The binder, an antibody Fv, covered a patch of the plasmid stabilization system protein from Bacillota where a long, partly hydrophobic loop lay beside strands rich in charged side chains.

Target sequence: MKIHWRRSAVDSLISLDKWRREIELRPMAAFLRRYINEYFQRQDFSIYIPGKDVVIEGYPINLKLLLLSIGKSGPYKVFYRLEKDEIEILLVRHPRQNEI

Starting Fv: VH: DVQLQESGPSLVKPSQTLSLTCSVTGDYIPFLTWSWIRKFPGNRLEYMGFVTYSGLTGYNPSLKSRISITRDTSKNQYYLDLNSVTTEDTATYYCANGTAGYWGQGTLVTVSA VL: DIVLTQSPATLSVTPGNSVSLSCRASQSVEDDLHWYQQKSHESPRLLIKYIDRLESGIPSRFSGSGSGTDFTLSINSVETEDFGMYFCQQDKSTNITFGGGTKLEIK

Here is the predicted structure of the unmutated complex.
Amino acid sequence: MKIHWRRSAVDSLISLDKWRREIELRPMAAFLRRYINEYFQRQDFSIYIPGKDVVIEGYPINLKLLLLSIGKSGPYKVFYRLEKDEIEILLVRHPRQNEI
Amino acid sequence: DVQLQESGPSLVKPSQTLSLTCSVTGDYIPFLTWSWIRKFPGNRLEYMGFVTYSGLTGYNPSLKSRISITRDTSKNQYYLDLNSVTTEDTATYYCANGTAGYWGQGTLVTVSA
Amino acid sequence: DIVLTQSPATLSVTPGNSVSLSCRASQSVEDDLHWYQQKSHESPRLLIKYIDRLESGIPSRFSGSGSGTDFTLSINSVETEDFGMYFCQQDKSTNITFGGGTKLEIK
Repeated sequence: MKIHWRRSAVDSLISLDKWRREIELRPMAAFLRRYINEYFQRQDFSIYIPGKDVVIEGYPINLKLLLLSIGKSGPYKVFYRLEKDEIEILLVRHPRQNEI
Repeated sequence: DVQLQESGPSLVKPSQTLSLTCSVTGDYIPFLTWSWIRKFPGNRLEYMGFVTYSGLTGYNPSLKSRISITRDTSKNQYYLDLNSVTTEDTATYYCANGTAGYWGQGTLVTVSA
Repeated sequence: DIVLTQSPATLSVTPGNSVSLSCRASQSVEDDLHWYQQKSHESPRLLIKYIDRLESGIPSRFSGSGSGTDFTLSINSVETEDFGMYFCQQDKSTNITFGGGTKLEIK
């Protein structure tokens, strides 16, 4: 399974680490990227597609939302698309990035 | 490989409902989103709408009041209903997967009295 | 609606020469710009997804470039099988639109 990180997804990880550095927390972007890649590589998409379908105004079609439980502050949201033979990762968000 | 085949009437009278079926066969991923797209005379393409595997839909706003896209996942069939057609709905109708990497062969539907 | 304007409407070319086809969006579509080819009596075929990612099985003479609102499909050394219609398409949101197309024809 090919996994493609869209620029928006990479930027969301960079923004996460910038925010974490400002509040003296350890960087998470490299860990999250590896964790998410390994998560998808372990999946058998002939059996199960992780997450749920979502239709969100202003966002692309064929979008899925995956909740990954990492830590106690709430799940990381991974917005992705499953195409015929690849995964496109659009955005990774943490619920608390907008809270300071 | 995935094969998509549209079926339905080739001629529909104005004010009637246009109903088409897309049948999906071959090596396919059943959890994909499926779309309907039409091509008018003069080569203009219009995206009509989609249905997800879980049954969520989205429609082109210009068609919203008269379009319905449904599915039967047990048959791998996806349906288009377009109500109250006019001659301006004459087009070749395609089904496709959500990112349009797979397209059906298309079916010409003529709307005339 | 995001309007995609393709130019030129028709492009005449001698096989062996290279061409560029333009697609301009009325507002930013970020990376969500795709290119399709449609030959006479055939269904559309996806050539390039996400601006510059070549679809499997498409010859390497096709390439895409651009960003935001201005996008280009390039064909190096056009072959006779390349003649037909070319469409850009955006899917930044659920309101998906296509360009009006460019007809590539033999000069």

All structures and outcomes here were computed by a prediction model, not measured, and real binding may differ. The prefixes H: and L: mark the binder's heavy and light chains, and unprefixed residues belong to the target. Numbering runs sequentially along each chain.

At the start, CDR-H2 and CDR-L3 lay against the target loop from Asp53 to Ile61. Other light-chain residues met the charged patch around Arg6, Arg81, Glu83 and Glu88.

The first mutant, H:Phe31Asn, replaced a CDR-H1 ring that rested on Ile49. It was predicted to boost binding and became the baseline, the design on which further mutants were built. Asparagine still touched Ile49, while its backbone hydrogen-bonded to Lys64, so a smaller side chain may have let the loop settle closer. Glu83 gained a hydrogen bond from H:Thr99 and lost its salt bridge with L:Lys49.

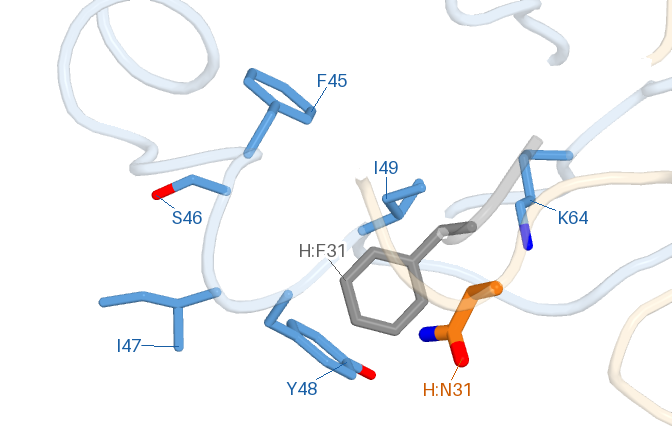
H:Phe31Asn beside Ile49 and Lys64, with the old side chain gray, the new one orange and target residues blue. Throughout, dashed lines are the polar contacts of just the one model drawn; the discussion ignores those that don't recur across predictions.

In CDR-H3, H:Thr99Ser altered the threonine bonded to Glu83. Predicted binding was about the same, and threonine stayed. Serine only grazed Glu83, suggesting that this hydrogen bond contributed little.

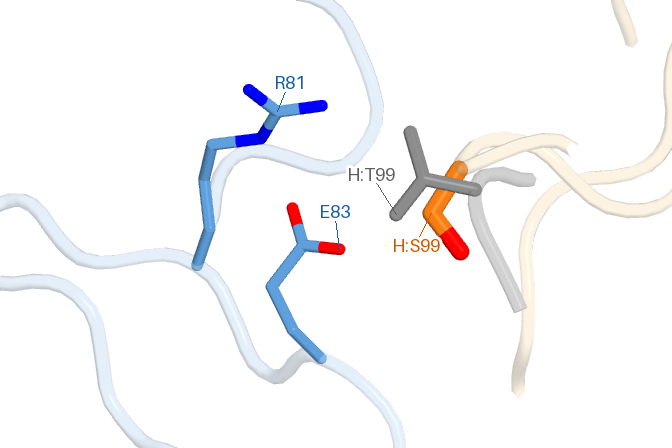
H:Thr99Ser near Arg81 and Glu83.

H:Tyr102Gln removed a CDR-H3 ring lying against Lys84. The model saw no real difference, and the baseline stood. Glutamine made no lasting contact, so the ring's packing seemed dispensable.

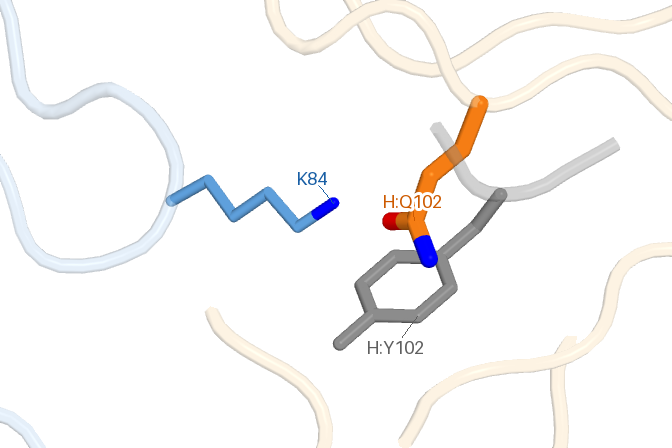
H:Tyr102Gln with Lys84.

The next mutant paired L:Asp32Phe in CDR-L1 with L:Glu55Gln in CDR-L2, replacing acids that bridged to Arg6 and Lys84, respectively. It was more likely to bind, by the model, and both replacements entered the baseline. Phenylalanine lay against Pro60 and Leu90, while glutamine had no steady partner. L:Asp31 took over the Arg6 bridge, L:Tyr50 leaned on Arg6, and L:Lys49 regained Glu83. Covering hydrophobic surface while keeping Arg6 paired was a plausible reason, though neither replacement was tested alone.

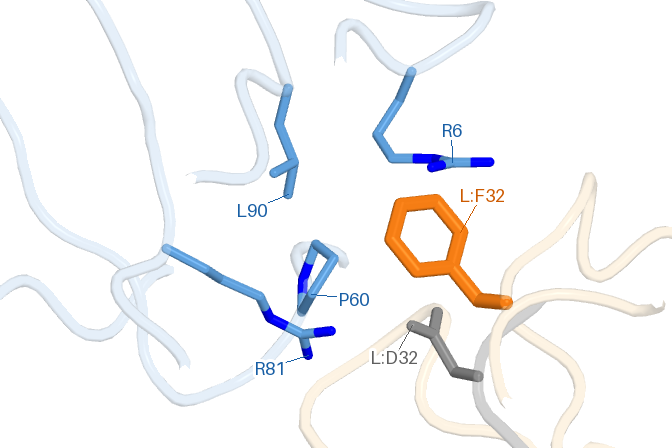
L:Asp32Phe among Arg6, Pro60, Arg81 and Leu90.

L:Lys92Arg changed a CDR-L3 residue that skimmed Gly58, Tyr59 and Pro60. It left predicted binding essentially unchanged and was set aside. Arginine hydrogen-bonded to the Gly58 backbone, perhaps gaining little over the water it displaced.

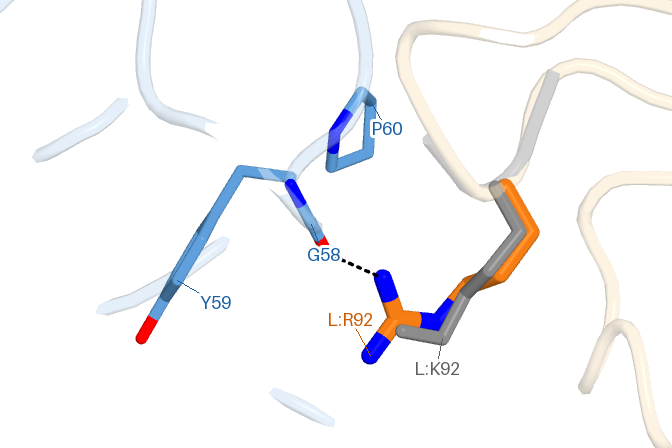
L:Lys92Arg alongside Gly58, Tyr59 and Pro60.

H:Leu32Trp and L:Tyr50Leu were tried together. The CDR-H1 leucine had hardly reached Leu82, whereas the CDR-L2 tyrosine lay against Arg6 and Glu88 and hydrogen-bonded to Arg81 and Glu83. The pair was predicted to diminish binding sharply and was dropped. Tryptophan bonded to the Leu82 backbone and touched Glu83 and Lys84, but L:Leu50 kept only Arg6, and L:Arg53 lost its bridge to Glu88. The light-chain losses may have outweighed the gains, although this mutant could not separate the two replacements.

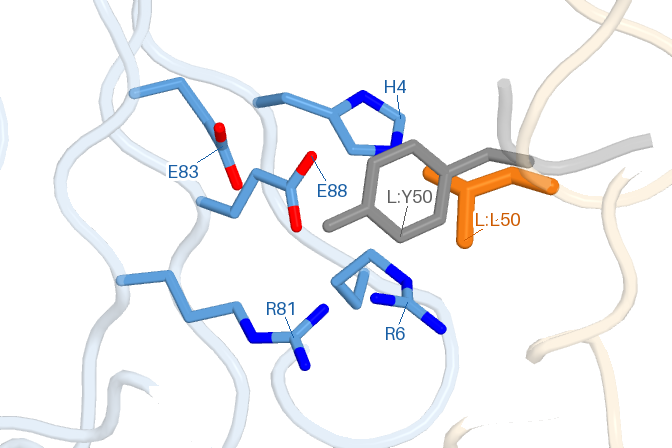
L:Tyr50Leu facing Arg6, Arg81, Glu83 and Glu88.

Another mutant combined L:Tyr50Asn, at the same tyrosine, with H:Thr33Gly, at a CDR-H1 threonine that touched and hydrogen-bonded to Asn62. By the model it was less likely to bind, and neither replacement was kept. Glycine scarcely met Asn62, and asparagine only brushed Arg6 and Glu88. Lost hydrogen bonds at either site could have been responsible.

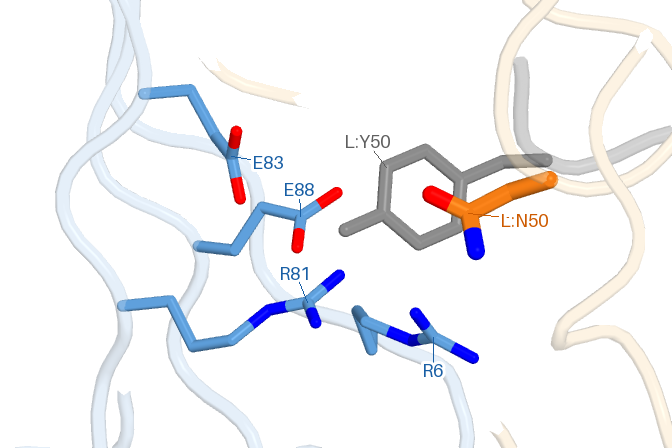
L:Tyr50Asn with Arg6, Arg81, Glu83 and Glu88.

H:Ser35Phe enlarged a CDR-H1 residue in marginal contact with Ile61. The prediction hardly moved, so serine remained. The ring did meet Ile61, but H:Phe50, L:Thr94 and L:Ile96 already surrounded that residue, possibly leaving little to gain.

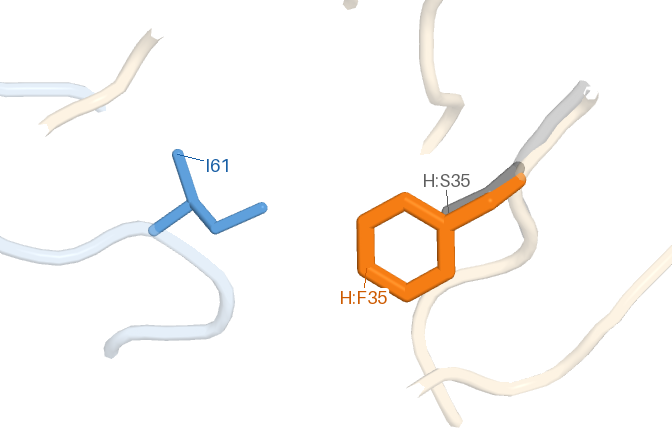
H:Ser35Phe next to Ile61.

L:Asp31Gln neutralized the CDR-L1 acid now paired with Arg6. This was predicted to diminish binding, and aspartate was retained. Glutamine made only glancing contact with Arg6 and Ser8. A bridge gained between L:Lys49 and Glu86 apparently did not make up for leaving Arg6 without this countercharge.

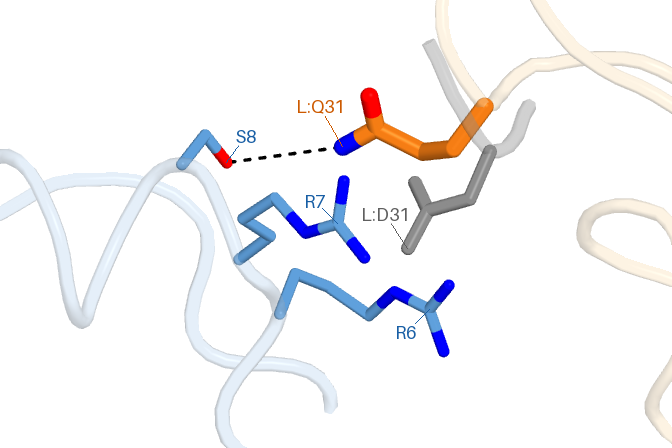
L:Asp31Gln near Arg6, Arg7 and Ser8.

L:Tyr50Leu was then made alone, removing the ring and its hydrogen bonds to Arg81 and Glu83. The model rated it far less likely to bind, and it was discarded. Leucine hardly reached Arg6 and Glu88. This replacement thus sufficed for a large loss without H:Leu32Trp, probably because a purely hydrophobic side chain could not satisfy the charged groups around it.

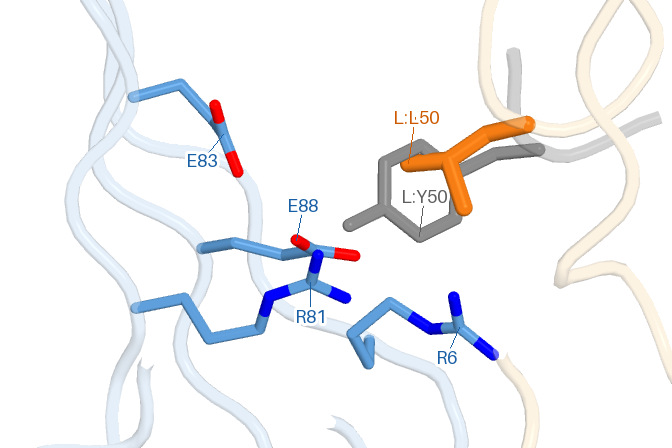
L:Tyr50Leu amid Arg6, Arg81, Glu83 and Glu88.

H:Thr99Asp with L:Tyr50Ile replaced two residues that both hydrogen-bonded to Glu83. Predicted binding fell steeply, and the baseline was left alone. The model could not place the Fv reliably, so no new contacts could be read. Losing the tyrosine and putting an acid near Glu83 were both possible causes.

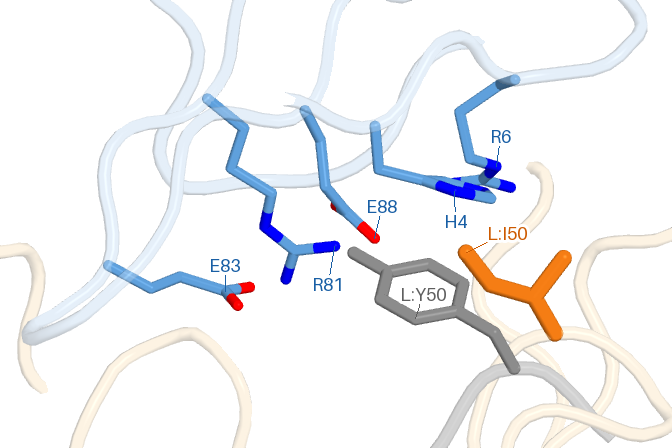
L:Tyr50Ile shown with His4, Arg6, Arg81, Glu83 and Glu88.

L:Asp91Lys reversed the charge of the CDR-L3 residue that bridged to Arg81. The mutant was much less likely to bind, by the model, and was not kept. Again no dependable arrangement of the complex emerged. Turning attraction to Arg81 into repulsion was the likely explanation.

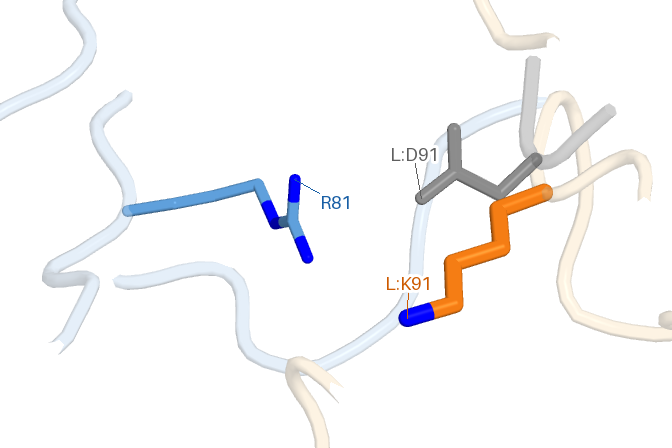
L:Asp91Lys and Arg81.

H:Thr33Arg put a long, basic side chain in place of the threonine bonded to Asn62. It was predicted to diminish binding greatly, so threonine stayed. Arginine touched Ile61 and Asn62 without that hydrogen bond and brought its charge close to Arg81. L:Ser93 also left Gly58, and L:Thr94 lost its backbone bond to Tyr59. Bulk and repulsion may together have disturbed CDR-L3's hold on the target loop.

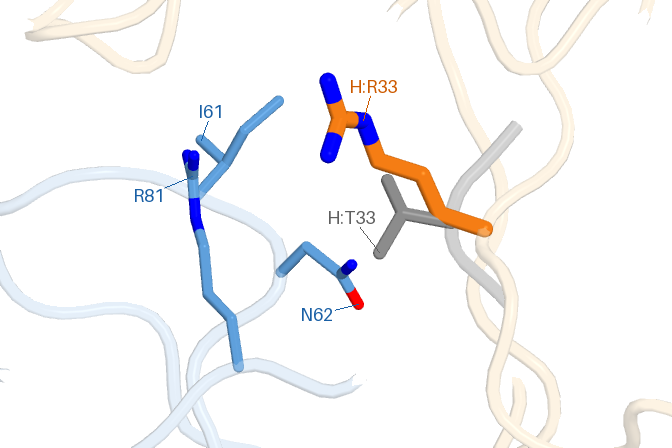
H:Thr33Arg beside Ile61, Asn62 and Arg81.

H:Leu32Tyr returned to the CDR-H1 leucine that just reached Leu82. It was predicted to boost binding and joined the baseline. Tyrosine rested on Leu82 and hydrogen-bonded to the Lys84 backbone. In addition, H:Asp1 bridged to Lys84, H:Tyr28 met Ser46, and the backbone bond from H:Asn31 to Lys64, which had lapsed, returned. A longer side chain with a polar tip seemed to span a gap. Tryptophan had also made contacts here, but L:Tyr50Leu may have masked any benefit.

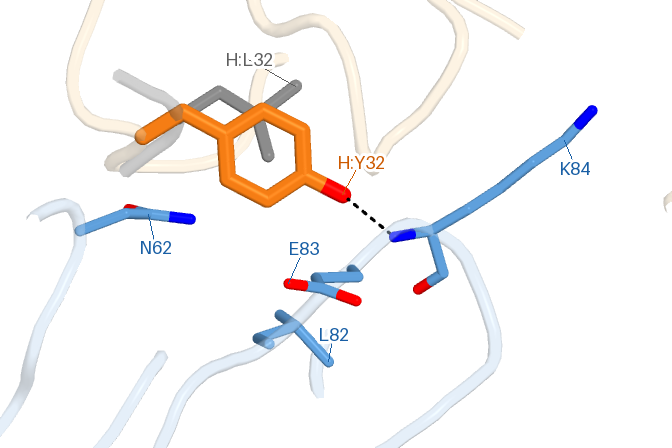
H:Leu32Tyr with Asn62, Leu82, Glu83 and Lys84.

H:Gly98Ser added a side chain at a CDR-H3 position with no regular target contact. The mutant was about as likely to bind, by the model, and glycine was kept. Serine found no partner either, and H:Thr99 ceased packing against Glu83 at little apparent cost.

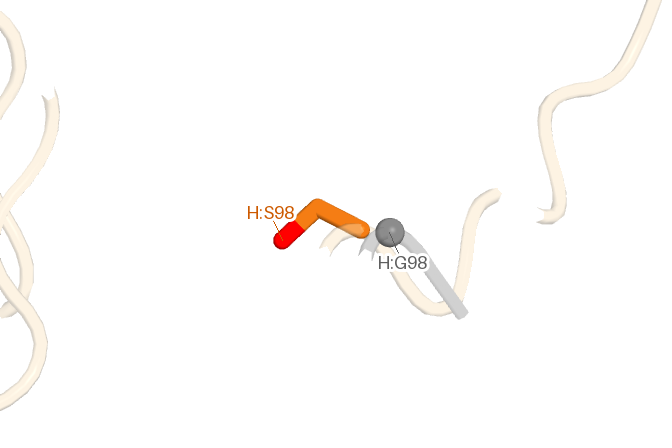
H:Gly98Ser, with no target residue close enough to be drawn.

H:Gly101Ser changed another CDR-H3 glycine without a steady target partner. It was predicted to diminish binding and was dropped. Serine likewise made no lasting contact, but H:Ala100 left Glu83 and the bridge from H:Asp1 to Lys84 disappeared. The effect was probably indirect, through the shape of the loop.

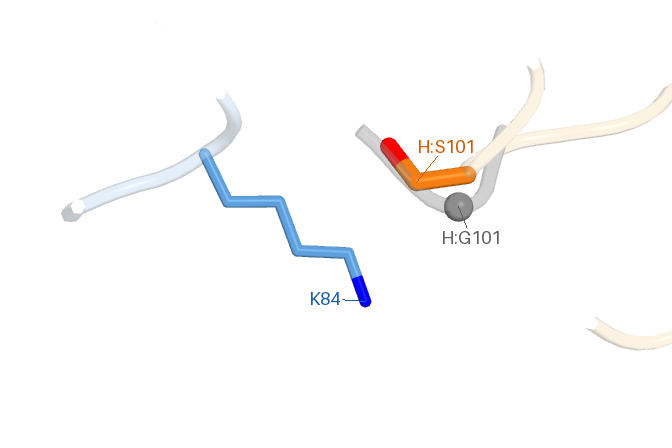
H:Gly101Ser near Lys84.

L:Tyr50Leu was repeated on the baseline containing H:Tyr32, where L:Tyr50 touched Arg6, Glu83 and Glu88 and bonded to Arg81 and Glu83. The model again found it far less likely to bind, and tyrosine remained. Leucine merely grazed Arg6 and Glu88, L:Arg53 lost its Glu88 bridge, and H:Ala100 lost Glu83. The added heavy-chain contacts evidently could not substitute for this network.

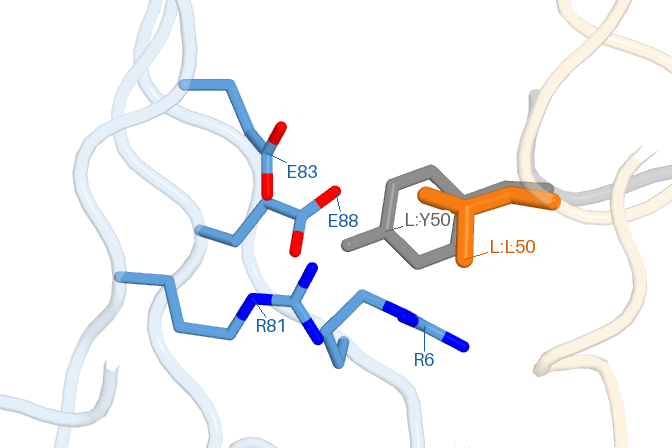
L:Tyr50Leu opposite Arg6, Arg81, Glu83 and Glu88.

The best design overall carried H:Phe31Asn, H:Leu32Tyr, L:Asp32Phe and L:Glu55Gln. By the model, it was far more likely to bind than the starting Fv, and its interface was predicted with confidence.

Final Fv: VH: DVQLQESGPSLVKPSQTLSLTCSVTGDYIPNYTWSWIRKFPGNRLEYMGFVTYSGLTGYNPSLKSRISITRDTSKNQYYLDLNSVTTEDTATYYCANGTAGYWGQGTLVTVSA VL: DIVLTQSPATLSVTPGNSVSLSCRASQSVEDFLHWYQQKSHESPRLLIKYIDRLQSGIPSRFSGSGSGTDFTLSINSVETEDFGMYFCQQDKSTNITFGGGTKLEIK

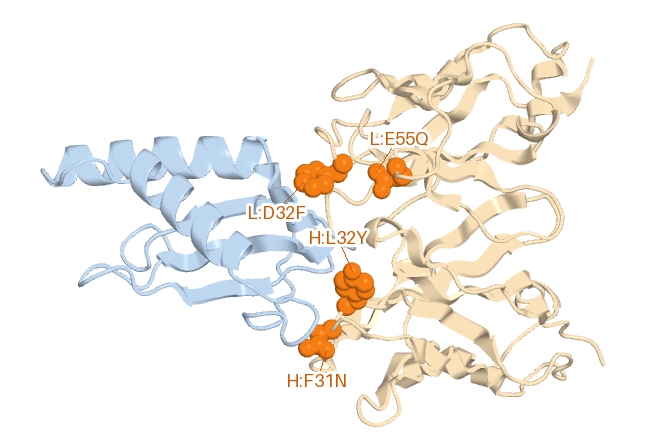
The final complex, with the target pale blue, the binder pale orange and side chains that differ from the start as orange spheres.

On the charged patch, the predictions favored tyrosine at L:50, bonding to Arg81 and Glu83, with acids at L:91 for Arg81 and L:31 for Arg6. They also favored phenylalanine at L:32 over Pro60 and Leu90, tested only together with glutamine at L:55. In CDR-H1 they preferred a compact, polar asparagine at H:31, tyrosine at H:32 reaching Leu82 and Lys84, and threonine at H:33 bonding to Asn62. The CDR-H2 contacts with Asp53 and Val55 persisted but were never varied.

Extra contacts at H:35 and L:92 brought no predicted gain. The predictions argued against leucine at L:50, and probably against other side chains lacking tyrosine's reach and hydroxyl. They also disfavored positive charge near Arg81, neutralizing L:Asp31, and adding even a small side chain at H:Gly101.